User: The target is a STAS/SEC14 domain-containing protein from Myxococcota.

Target sequence: MWRIEYDPGERLLTMRLRDHVGLVEMRALNRAHARALEATGGDGFRVFVDLRGLHPLDTPSAELLADMKRVAMALEGYGGRAVLVDSATVAMQQRNTTLEDGGDPRELITLEPSEADRWLSS

Starting binder sequence: MDADLREFVREVREALPDSSIKVRIRFDDDGPELELVYRADGVSEEDARAVFAKIKALAEARFPGRDIRLRLEL

Predicted complex (target, then binder):
């Protein structure tokens, strides 16, 4: 299951992935992500990603998710990202993906819902 | 199509200065092409429905004949 939302009032793009997400679904998510980025209209925005309960992605799907992170980070309006995960292994995988792109000092990766809530409220 | 969505977002933001009224643009793996989710906290049902009708008119003007769902969450 995937869902993506953009809230123009909060300038917040949110993504939720859980259970099985195959390559067909990931390609559809990628198209929706491009539309959601267009909805930011060149304004400042932040990204929140909830990956709790996501089953392991196959390699092309994982690469596509990494590409979505890169595309968002490249926009002038990009203001940072928080990623909520449910294991230290997934946290490290997400951290390593960002380091391969040169790092992002405005990225938070957390296992703690309360830390994510504080980030959303800031 | 993407230019129309950008203009729609701008029009929605200009039409809704009240921060207690929120509109979200949603995409789902099983949903319509586009879903607009309106959440009104702390306003009367009458005021919420009036704002919802305005957003609906904007959406219909920008996306005529498209598979778009509008949802009011009270």
């Amino acid at each position: 299951m995937w869902r993506i939302e953009y809230d123009p009032g909060e300038r917040l793009l949110t993504m939720r992935l859980r259970d099985h997400v195959g390559l067909v679904e990931m390609r559809a998510l990628n198209r929706a992500h491009a539309r959601a980025l267009e909805a930011t209209g060149g304004d400042g925005f932040r990204v929140f990603v909830d990956l709790r309960g996501l089953h392991p992605l196959d390699t092309p799907s994982a690469e596509l998710l990494a590409d979505m992170k890169r595309v968002a980070m490249a926009l002038e309006g990009y203001g940072g990202r928080a990623v909520l995960v449910d294991s230290a292994t997934v946290a490290m995988q997400q951290r390593n993906t960002t380091l391969e792109d040169g790092g992002d000092p405005r990225e938070l990766i957390t296992l703690e819902p309360s830390e994510a809530d504080r980030w959303l409220s800031s | 199509m993407d230019a129309d969505l950008r203009e729609f977002v701008r029009e929605v933001r200009e039409a809704l200065p009240d921060s207690s009224i929120k509109v979200r643009i949603r995409f789902d793996d099983d949903g319509p092409e586009l879903e607009l989710v309106y959440r009104a906290d702390g306003v009367s049902e009458e005021d919420a429905r009036a704002v919802f009708a305005k957003i609906k008119a904007l959406a219909e003007a920008r996306f005529p004949g498209r598979d778009i769902r509008l949802r009011l969450e009270l």

Reply: Every structure and effect described here is a computed prediction, unconfirmed by experiment.

User: Is changing the binder's aspartate 28 to glutamate harmful or helpful?

Reply: Helpful, the prediction suggests, and this variant becomes the running best. Asp28, on the binder's first strand, lies against the target's Arg3 and forms a salt bridge with it. Glu28 does the same, so the contacts don't explain the gain, though the longer side chain may reach the arginine more comfortably.

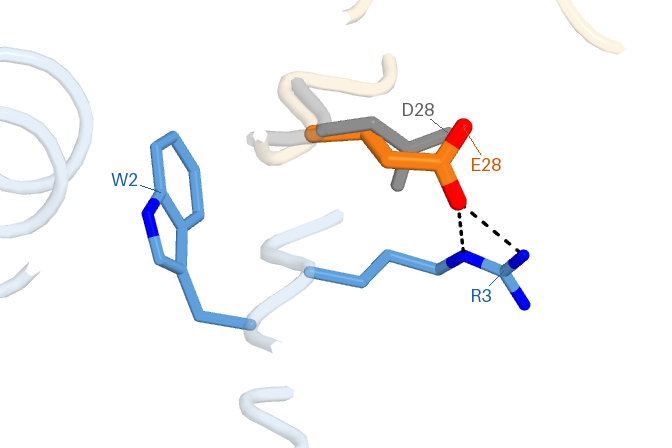
Aspartate 28 (gray) to glutamate (orange), with the target's Trp2 and Arg3 in blue. Here and below, any dashes link polar atoms that lie close in one sampled model; the discussion ignores those that don't recur across predictions.

User: Would you expect phenylalanine 27 to proline to loosen the binder's hold?

Reply: Yes, the predicted hold loosens greatly, so Phe27 stays. Its ring nestles among the target's Trp2, Ile4, Ala32, Arg35 and Ala36, while its backbone hydrogen-bonds to that of Ile4. The proline variant cannot be placed reliably. Proline lacks both the aromatic ring and a backbone amide hydrogen, so it probably spoils packing and strand pairing together.

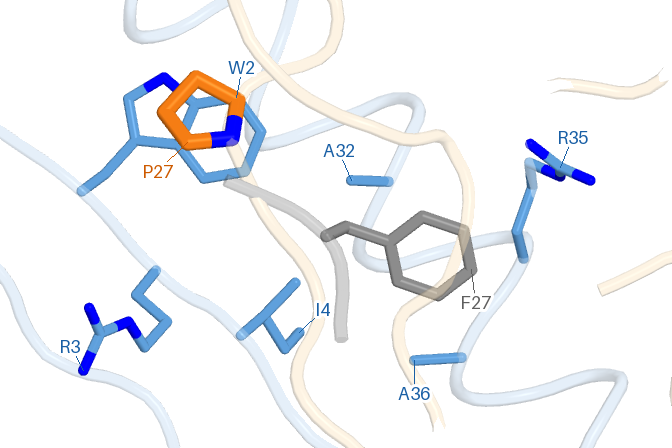
Phenylalanine 27 to proline, overlaid on the earlier pose, with the target's Trp2, Ile4, Ala32, Arg35 and Ala36.

User: Before I order a binder with arginine 24 to lysine, does it hurt binding?

Reply: No, it's predicted to be essentially neutral, and the running best keeps Arg24. From this strand position, either residue forms a salt bridge with the target's Glu5 and rests against its Asp7, suggesting that either positive side chain will serve.

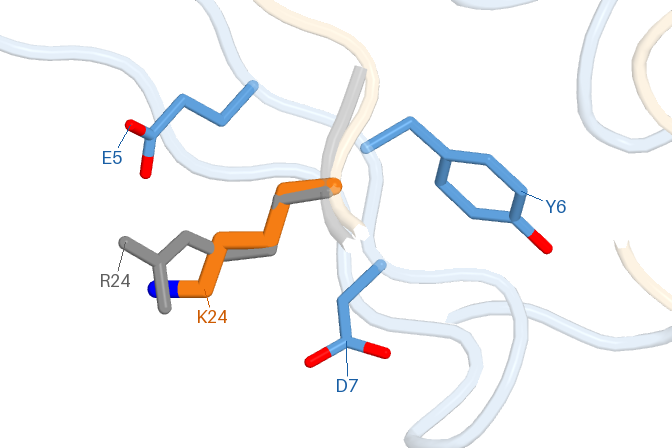
Arginine 24 to lysine, with the target's Glu5, Tyr6 and Asp7.

User: Suppose the binder carries leucine 5 to asparagine. Does it become a poorer binder?

Reply: Yes, a poorer one by prediction, so Leu5 stays. From the binder's first helix, leucine leans on Arg35 and Ala39 in the target's helix, whereas asparagine only grazes Arg35. The salt bridge from binder Arg6 to target Glu38 also goes. A polar amide probably covers this surface less well than leucine's hydrocarbon.

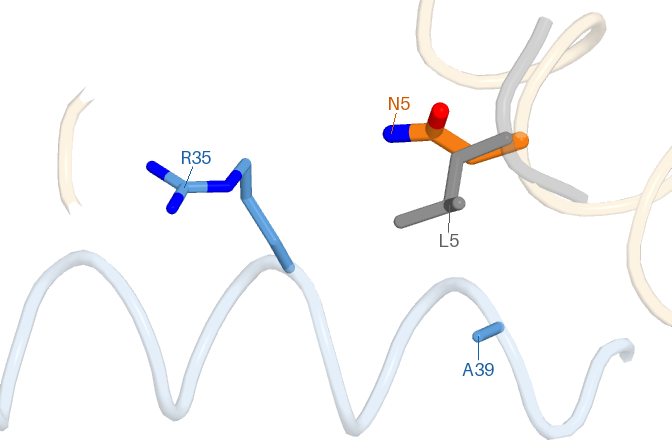
Leucine 5 to asparagine, with the target's Arg35 and Ala39.

User: Is isoleucine 25 to phenylalanine harmful or helpful to the binder?

Reply: Helpful, going by the prediction, and Phe25 joins Glu28 in the running best. This strand residue keeps its backbone hydrogen bond with the target's Tyr6 and now also reaches the target's Pro8. The larger nonpolar surface may explain the gain, which comes despite binder Arg6 losing its salt bridge with target Glu38.

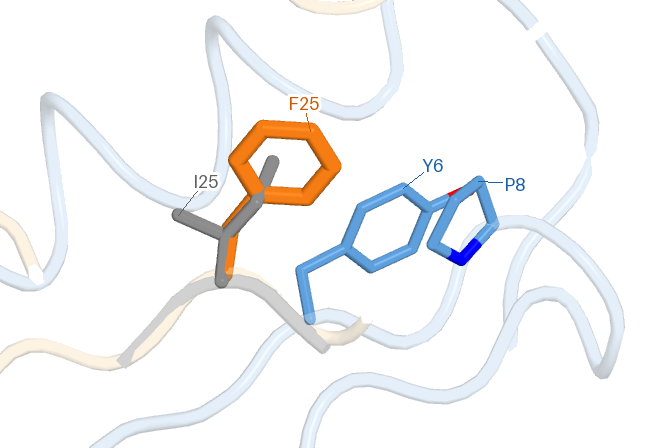
Isoleucine 25 to phenylalanine, with the target's Tyr6 and Pro8.

User: Would you expect arginine 24 to asparagine to loosen the binder's hold?

Reply: Yes, the modelled hold loosens, and Arg24 remains. Asparagine still touches the target's Glu5 and Asp7, but a neutral hydrogen bond replaces the salt bridge to Glu5. Binder Arg39 picks up a bridge to that glutamate, apparently without making up the loss. Since lysine is tolerated, positive charge at position 24 seems to matter.

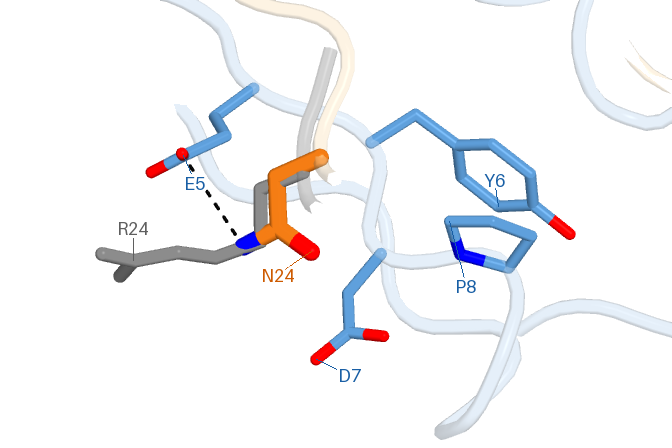
Arginine 24 to asparagine, with the target's Glu5, Tyr6, Asp7 and Pro8.

User: Before I put the binder's valine 23 to leucine on the order sheet, does it hurt binding?

Reply: No, it's predicted to help a great deal, and Leu23 enters the running best. Both residues merely brush the target near Tyr6 and Pro8, so the effect looks indirect. Binder Ile21 gains a backbone hydrogen bond with target Gly9, binder Arg24 a salt bridge with target Asp7, and binder Arg13 a hydrogen bond to the backbone of target Thr40, although binder Phe25 leaves target Pro8. Leucine may adjust the binder's own packing and so seat the strand better.

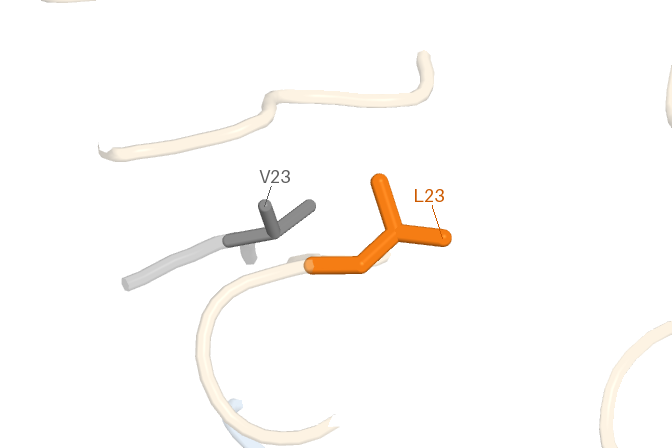
Valine 23 to leucine, with no target residue near enough to be drawn.

User: Suppose the binder has phenylalanine 27 to leucine. Is it a poorer binder?

Reply: Yes, a far poorer one in the prediction, so Phe27 stays. Leucine keeps the backbone bond with the target's Ile4 and still touches its Trp2, Ala32 and Arg35, but it misses Ala36, and the binder shifts position. Being hydrophobic seems insufficient where the site accommodates a broad ring.

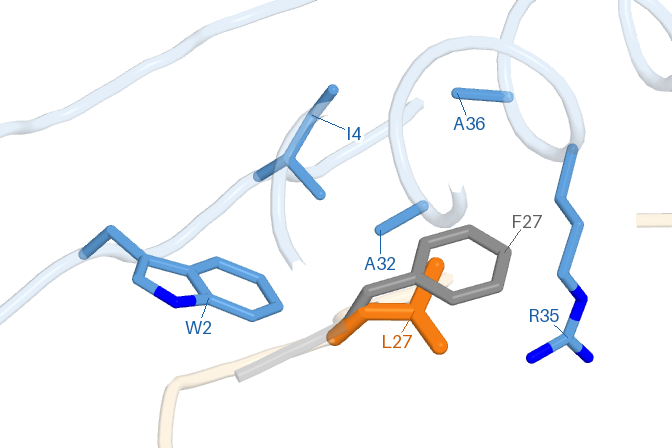
Phenylalanine 27 to leucine, with the target's Trp2, Ile4, Ala32, Arg35 and Ala36.

User: Is changing the binder's phenylalanine 25 to lysine harmful or helpful?

Reply: Very harmful, the prediction indicates, and Phe25 is kept. In the running best, its ring rests on the target's Ala39. Lysine preserves the backbone bond with target Tyr6 but gives up that packing, and the binder settles differently. A flexible, charged side chain is probably a poor match for this nonpolar spot.

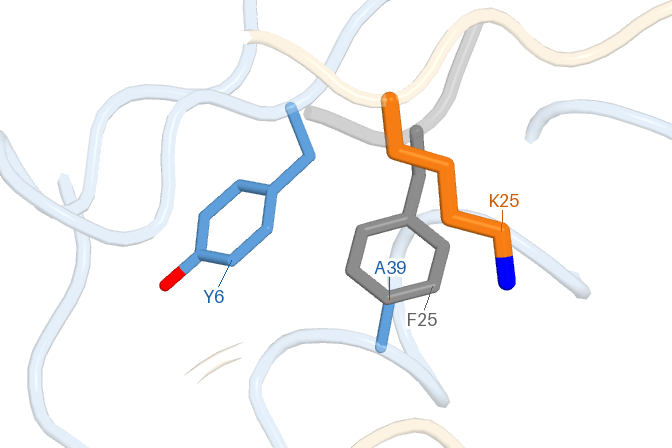
Phenylalanine 25 to lysine, with the target's Tyr6 and Ala39.

User: Would you expect glutamate 33 to leucine to loosen the binder's hold?

Reply: Yes, it's predicted to loosen sharply, so Glu33 stays. This loop residue lies against the target's Arg35 and pairs with its charge. Leucine cannot form that salt bridge and scarcely reaches the arginine. The binder also moves, losing its bonds to the target's Gly9 and Asp7, so the charge pair may help fix its orientation.

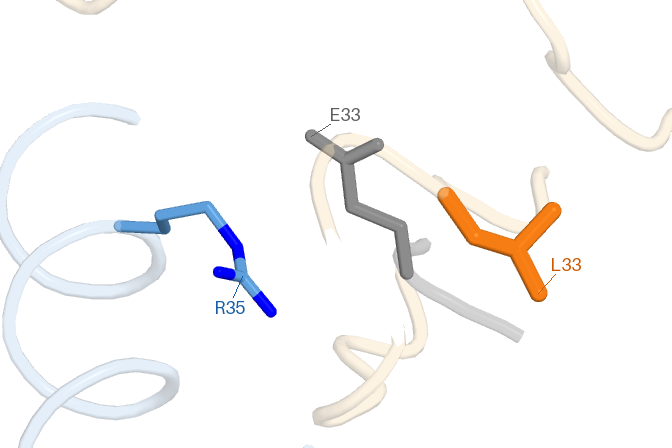
Glutamate 33 to leucine, with the target's Arg35.

User: Before I order a binder with arginine 66 to glutamate, does it hurt binding?

Reply: Yes, predicted binding suffers badly, and Arg66 remains. It sits in a binder loop near the target's Arg35, so reversing its charge might seem to relieve a repulsion. Yet Glu66 hardly meets Arg35 and forms no salt bridge. Binder Arg13 loses its bond to target Thr40, but the contacts don't readily explain so large a drop.

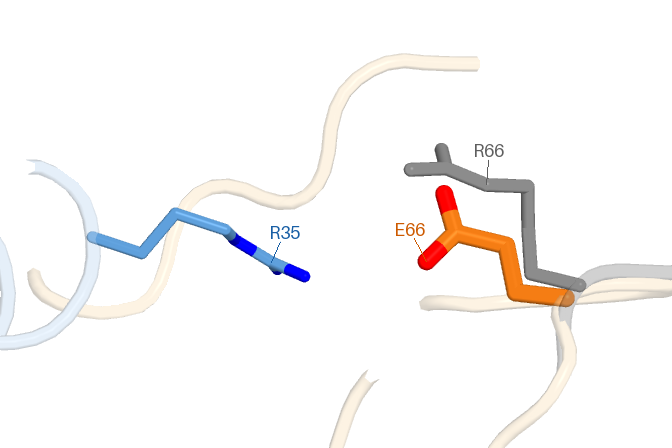
Arginine 66 to glutamate, with the target's Arg35.

User: Suppose phenylalanine 27 to valine is present in the binder. Does it bind more poorly?

Reply: Yes, far more poorly by prediction, and the mutation is dropped. Valine suits a strand and keeps the backbone bond with the target's Ile4. It touches the target's Trp2 and Ala32 but falls short of Arg35 and Ala36. As with leucine, it appears too small to fill the space between the target's strand and helix.

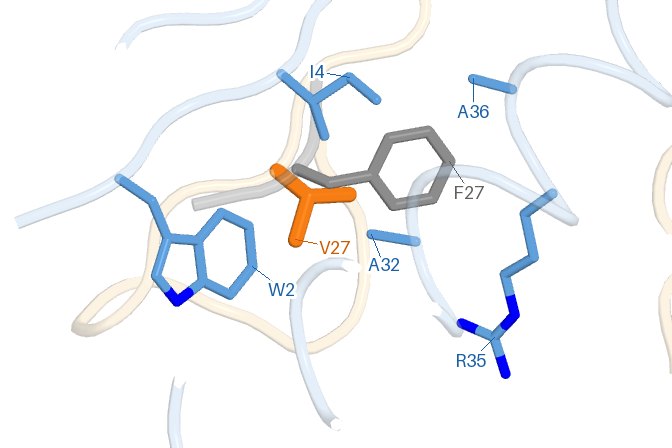
Phenylalanine 27 to valine, with the target's Trp2, Ile4, Ala32, Arg35 and Ala36.

User: Is phenylalanine 25 to leucine harmful or helpful to the binder?

Reply: Strongly harmful, as modelled, so Phe25 stays. The backbone bond with target Tyr6 survives, but the packing on target Ala39 goes, as does the bond from binder Ile21 to target Gly9. With isoleucine, lysine and leucine all trailing phenylalanine, the ring's size or flat shape probably counts.

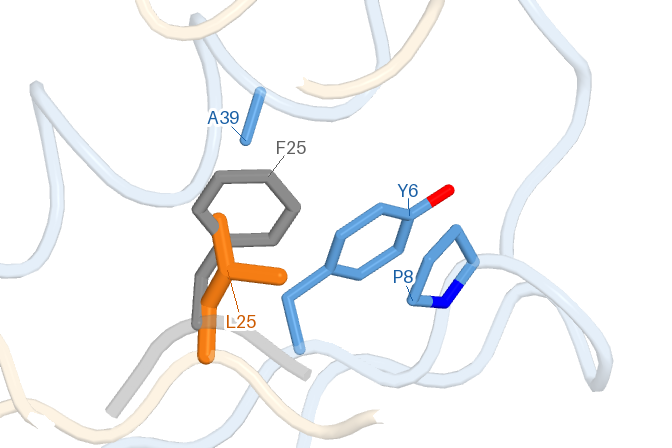
Phenylalanine 25 to leucine, with the target's Tyr6, Pro8 and Ala39.

User: Would you expect arginine 13 to proline to loosen the binder's hold?

Reply: No, the predicted hold is about unchanged, and the running best keeps Arg13. From the binder's first helix, arginine bonds to the backbone of target Thr40 and forms a salt bridge with target Asp43. Proline makes no lasting contact and usually strains a helix. Either those bonds are dispensable, or new contacts, such as binder Asp2 with target Glu38, compensate.

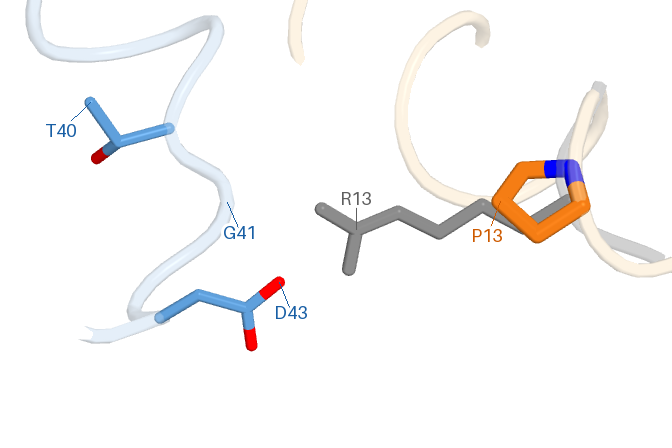
Arginine 13 to proline, with the target's Thr40, Gly41 and Asp43.

User: Before the binder's leucine 5 to glutamine goes on the order sheet, does it hurt binding?

Reply: Yes, binding is predicted to suffer greatly, so Leu5 stays. Leucine rests on the target's Arg35, which glutamine only skims. Further along the same helix, binder Val9 leaves target Ala39, and binder Arg13 loses target Thr40 and Asp43. Together with the asparagine trial, this suggests that a nonpolar residue helps seat the helix.

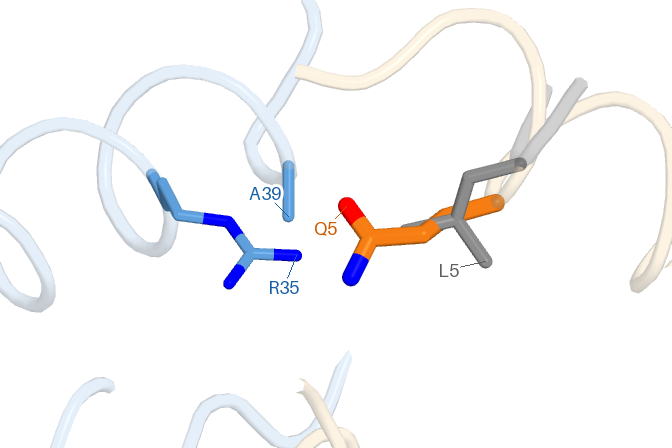
Leucine 5 to glutamine, with the earlier binder overlaid on the new pose, beside the target's Arg35 and Ala39.

User: Suppose the binder carries leucine 5 to glutamate. Is it a poorer binder?

Reply: Yes, a much poorer one in the prediction, and Leu5 is kept. The glutamate trades leucine's packing on target Arg35 for a salt bridge with it, while binder Val9 and Arg13 lose the same contacts as with glutamine. A charge pair apparently cannot replace nonpolar packing here.

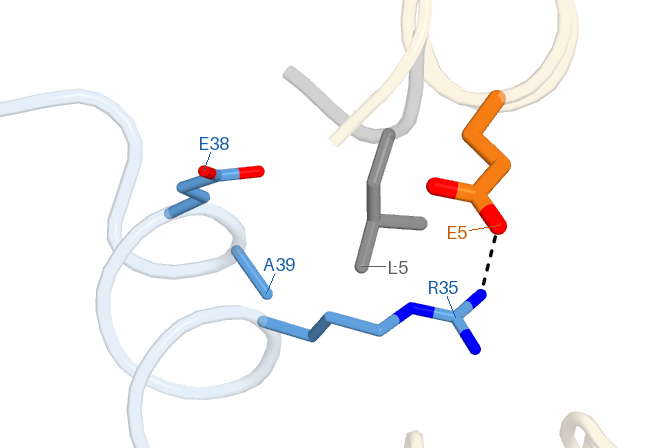
Leucine 5 to glutamate, with the target's Arg35, Glu38 and Ala39.

User: Is changing the binder's isoleucine 21 to alanine harmful or helpful?

Reply: Neither, according to the prediction, so Ile21 remains. This loop residue meets the target's Gly9 through a hydrogen bond between backbones. Alanine makes it too, which probably explains why trimming the side chain matters so little.

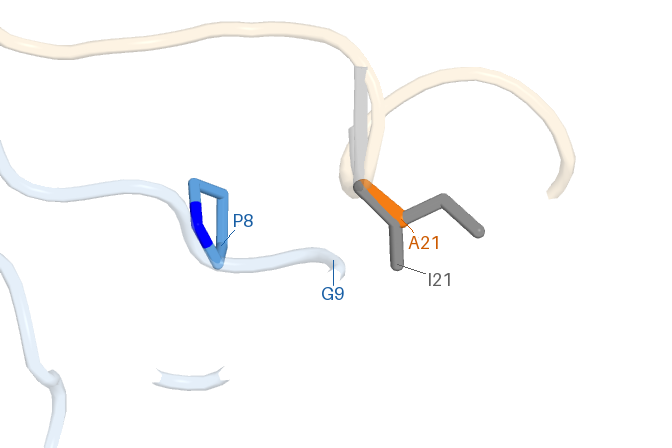
Isoleucine 21 to alanine, with the target's Pro8 and Gly9.

User: Would you expect aspartate 29 to leucine to loosen the binder's hold?

Reply: Yes, the computed hold loosens greatly, and Asp29 stays. In the loop just past the binder's strand, both residues lie against the target's Trp2 and bond with its backbone, and leucine also touches target Glu25. The contacts don't account for the loss. Aspartate, common in turns, may support the loop's shape better.

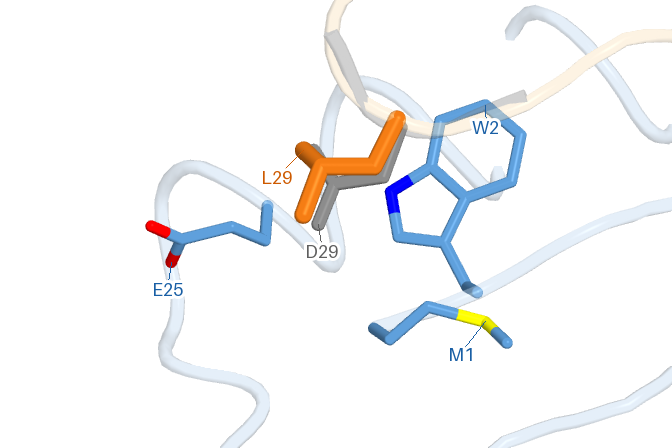
Aspartate 29 to leucine, with the target's Met1, Trp2 and Glu25.

User: Before I order a binder with aspartate 29 to glycine, does it hurt binding?

Reply: Yes, predicted binding falls steeply, and the running best stands. Glycine loses both the packing and the backbone bond with the target's Trp2, and at the strand's other end binder Ile21 parts from target Gly9. Added flexibility may contribute, but since leucine also fares badly, the loop seems to favor aspartate's particular shape or polarity.

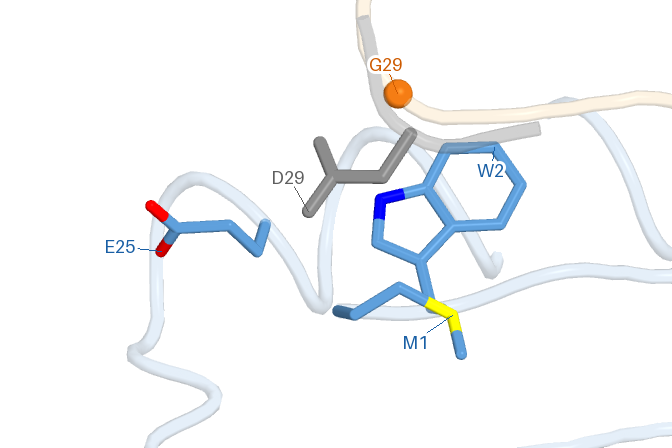
Aspartate 29 to glycine, with the target's Met1, Trp2 and Glu25.

User: Which design is best overall?

Reply: The binder combining aspartate 28 to glutamate, isoleucine 25 to phenylalanine and valine 23 to leucine. It is predicted to bind far better than the starting design, and its interface is modelled with confidence.

Its sequence: MDADLREFVREVREALPDSSIKLRFRFEDDGPELELVYRADGVSEEDARAVFAKIKALAEARFPGRDIRLRLEL

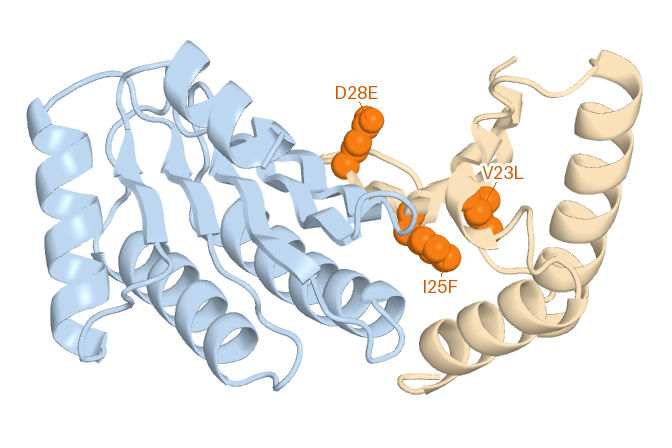
The whole final complex, with the target pale blue, the binder pale orange and the side chains that differ from the start as orange spheres.

User: What does this target want from a binder?

Reply: The predictions favor a binder strand that pairs with the target's own, with backbone hydrogen bonds from binder positions 29, 27, 25 and 21 to the target's Trp2, Ile4, Tyr6 and Gly9. They favor phenylalanine at binder positions 25 and 27, where the rings reach the target's helix, and leucine at 23, which seems to act indirectly.

Around this core, they favor complementary charges: a positive residue at binder position 24 facing the target's Glu5 and Asp7, glutamate at 28 facing its Arg3, and glutamate at 33 facing its Arg35. The binder's Leu5, Asp29 and Arg66 are also worth keeping, though the reasons for the latter two are unclear. Binder positions 13 and 21 each tolerate the one replacement tried.

The predictions disfavor smaller aliphatic residues in place of either ring, proline at binder position 27, lysine at 25, polar or charged residues at 5, leucine or glycine at 29, and loss of charge at 24 or 33. They also caution against designing by charge alone: glutamate at binder position 5 or 66 looks like a natural partner for the target's Arg35, yet each is predicted to weaken binding greatly.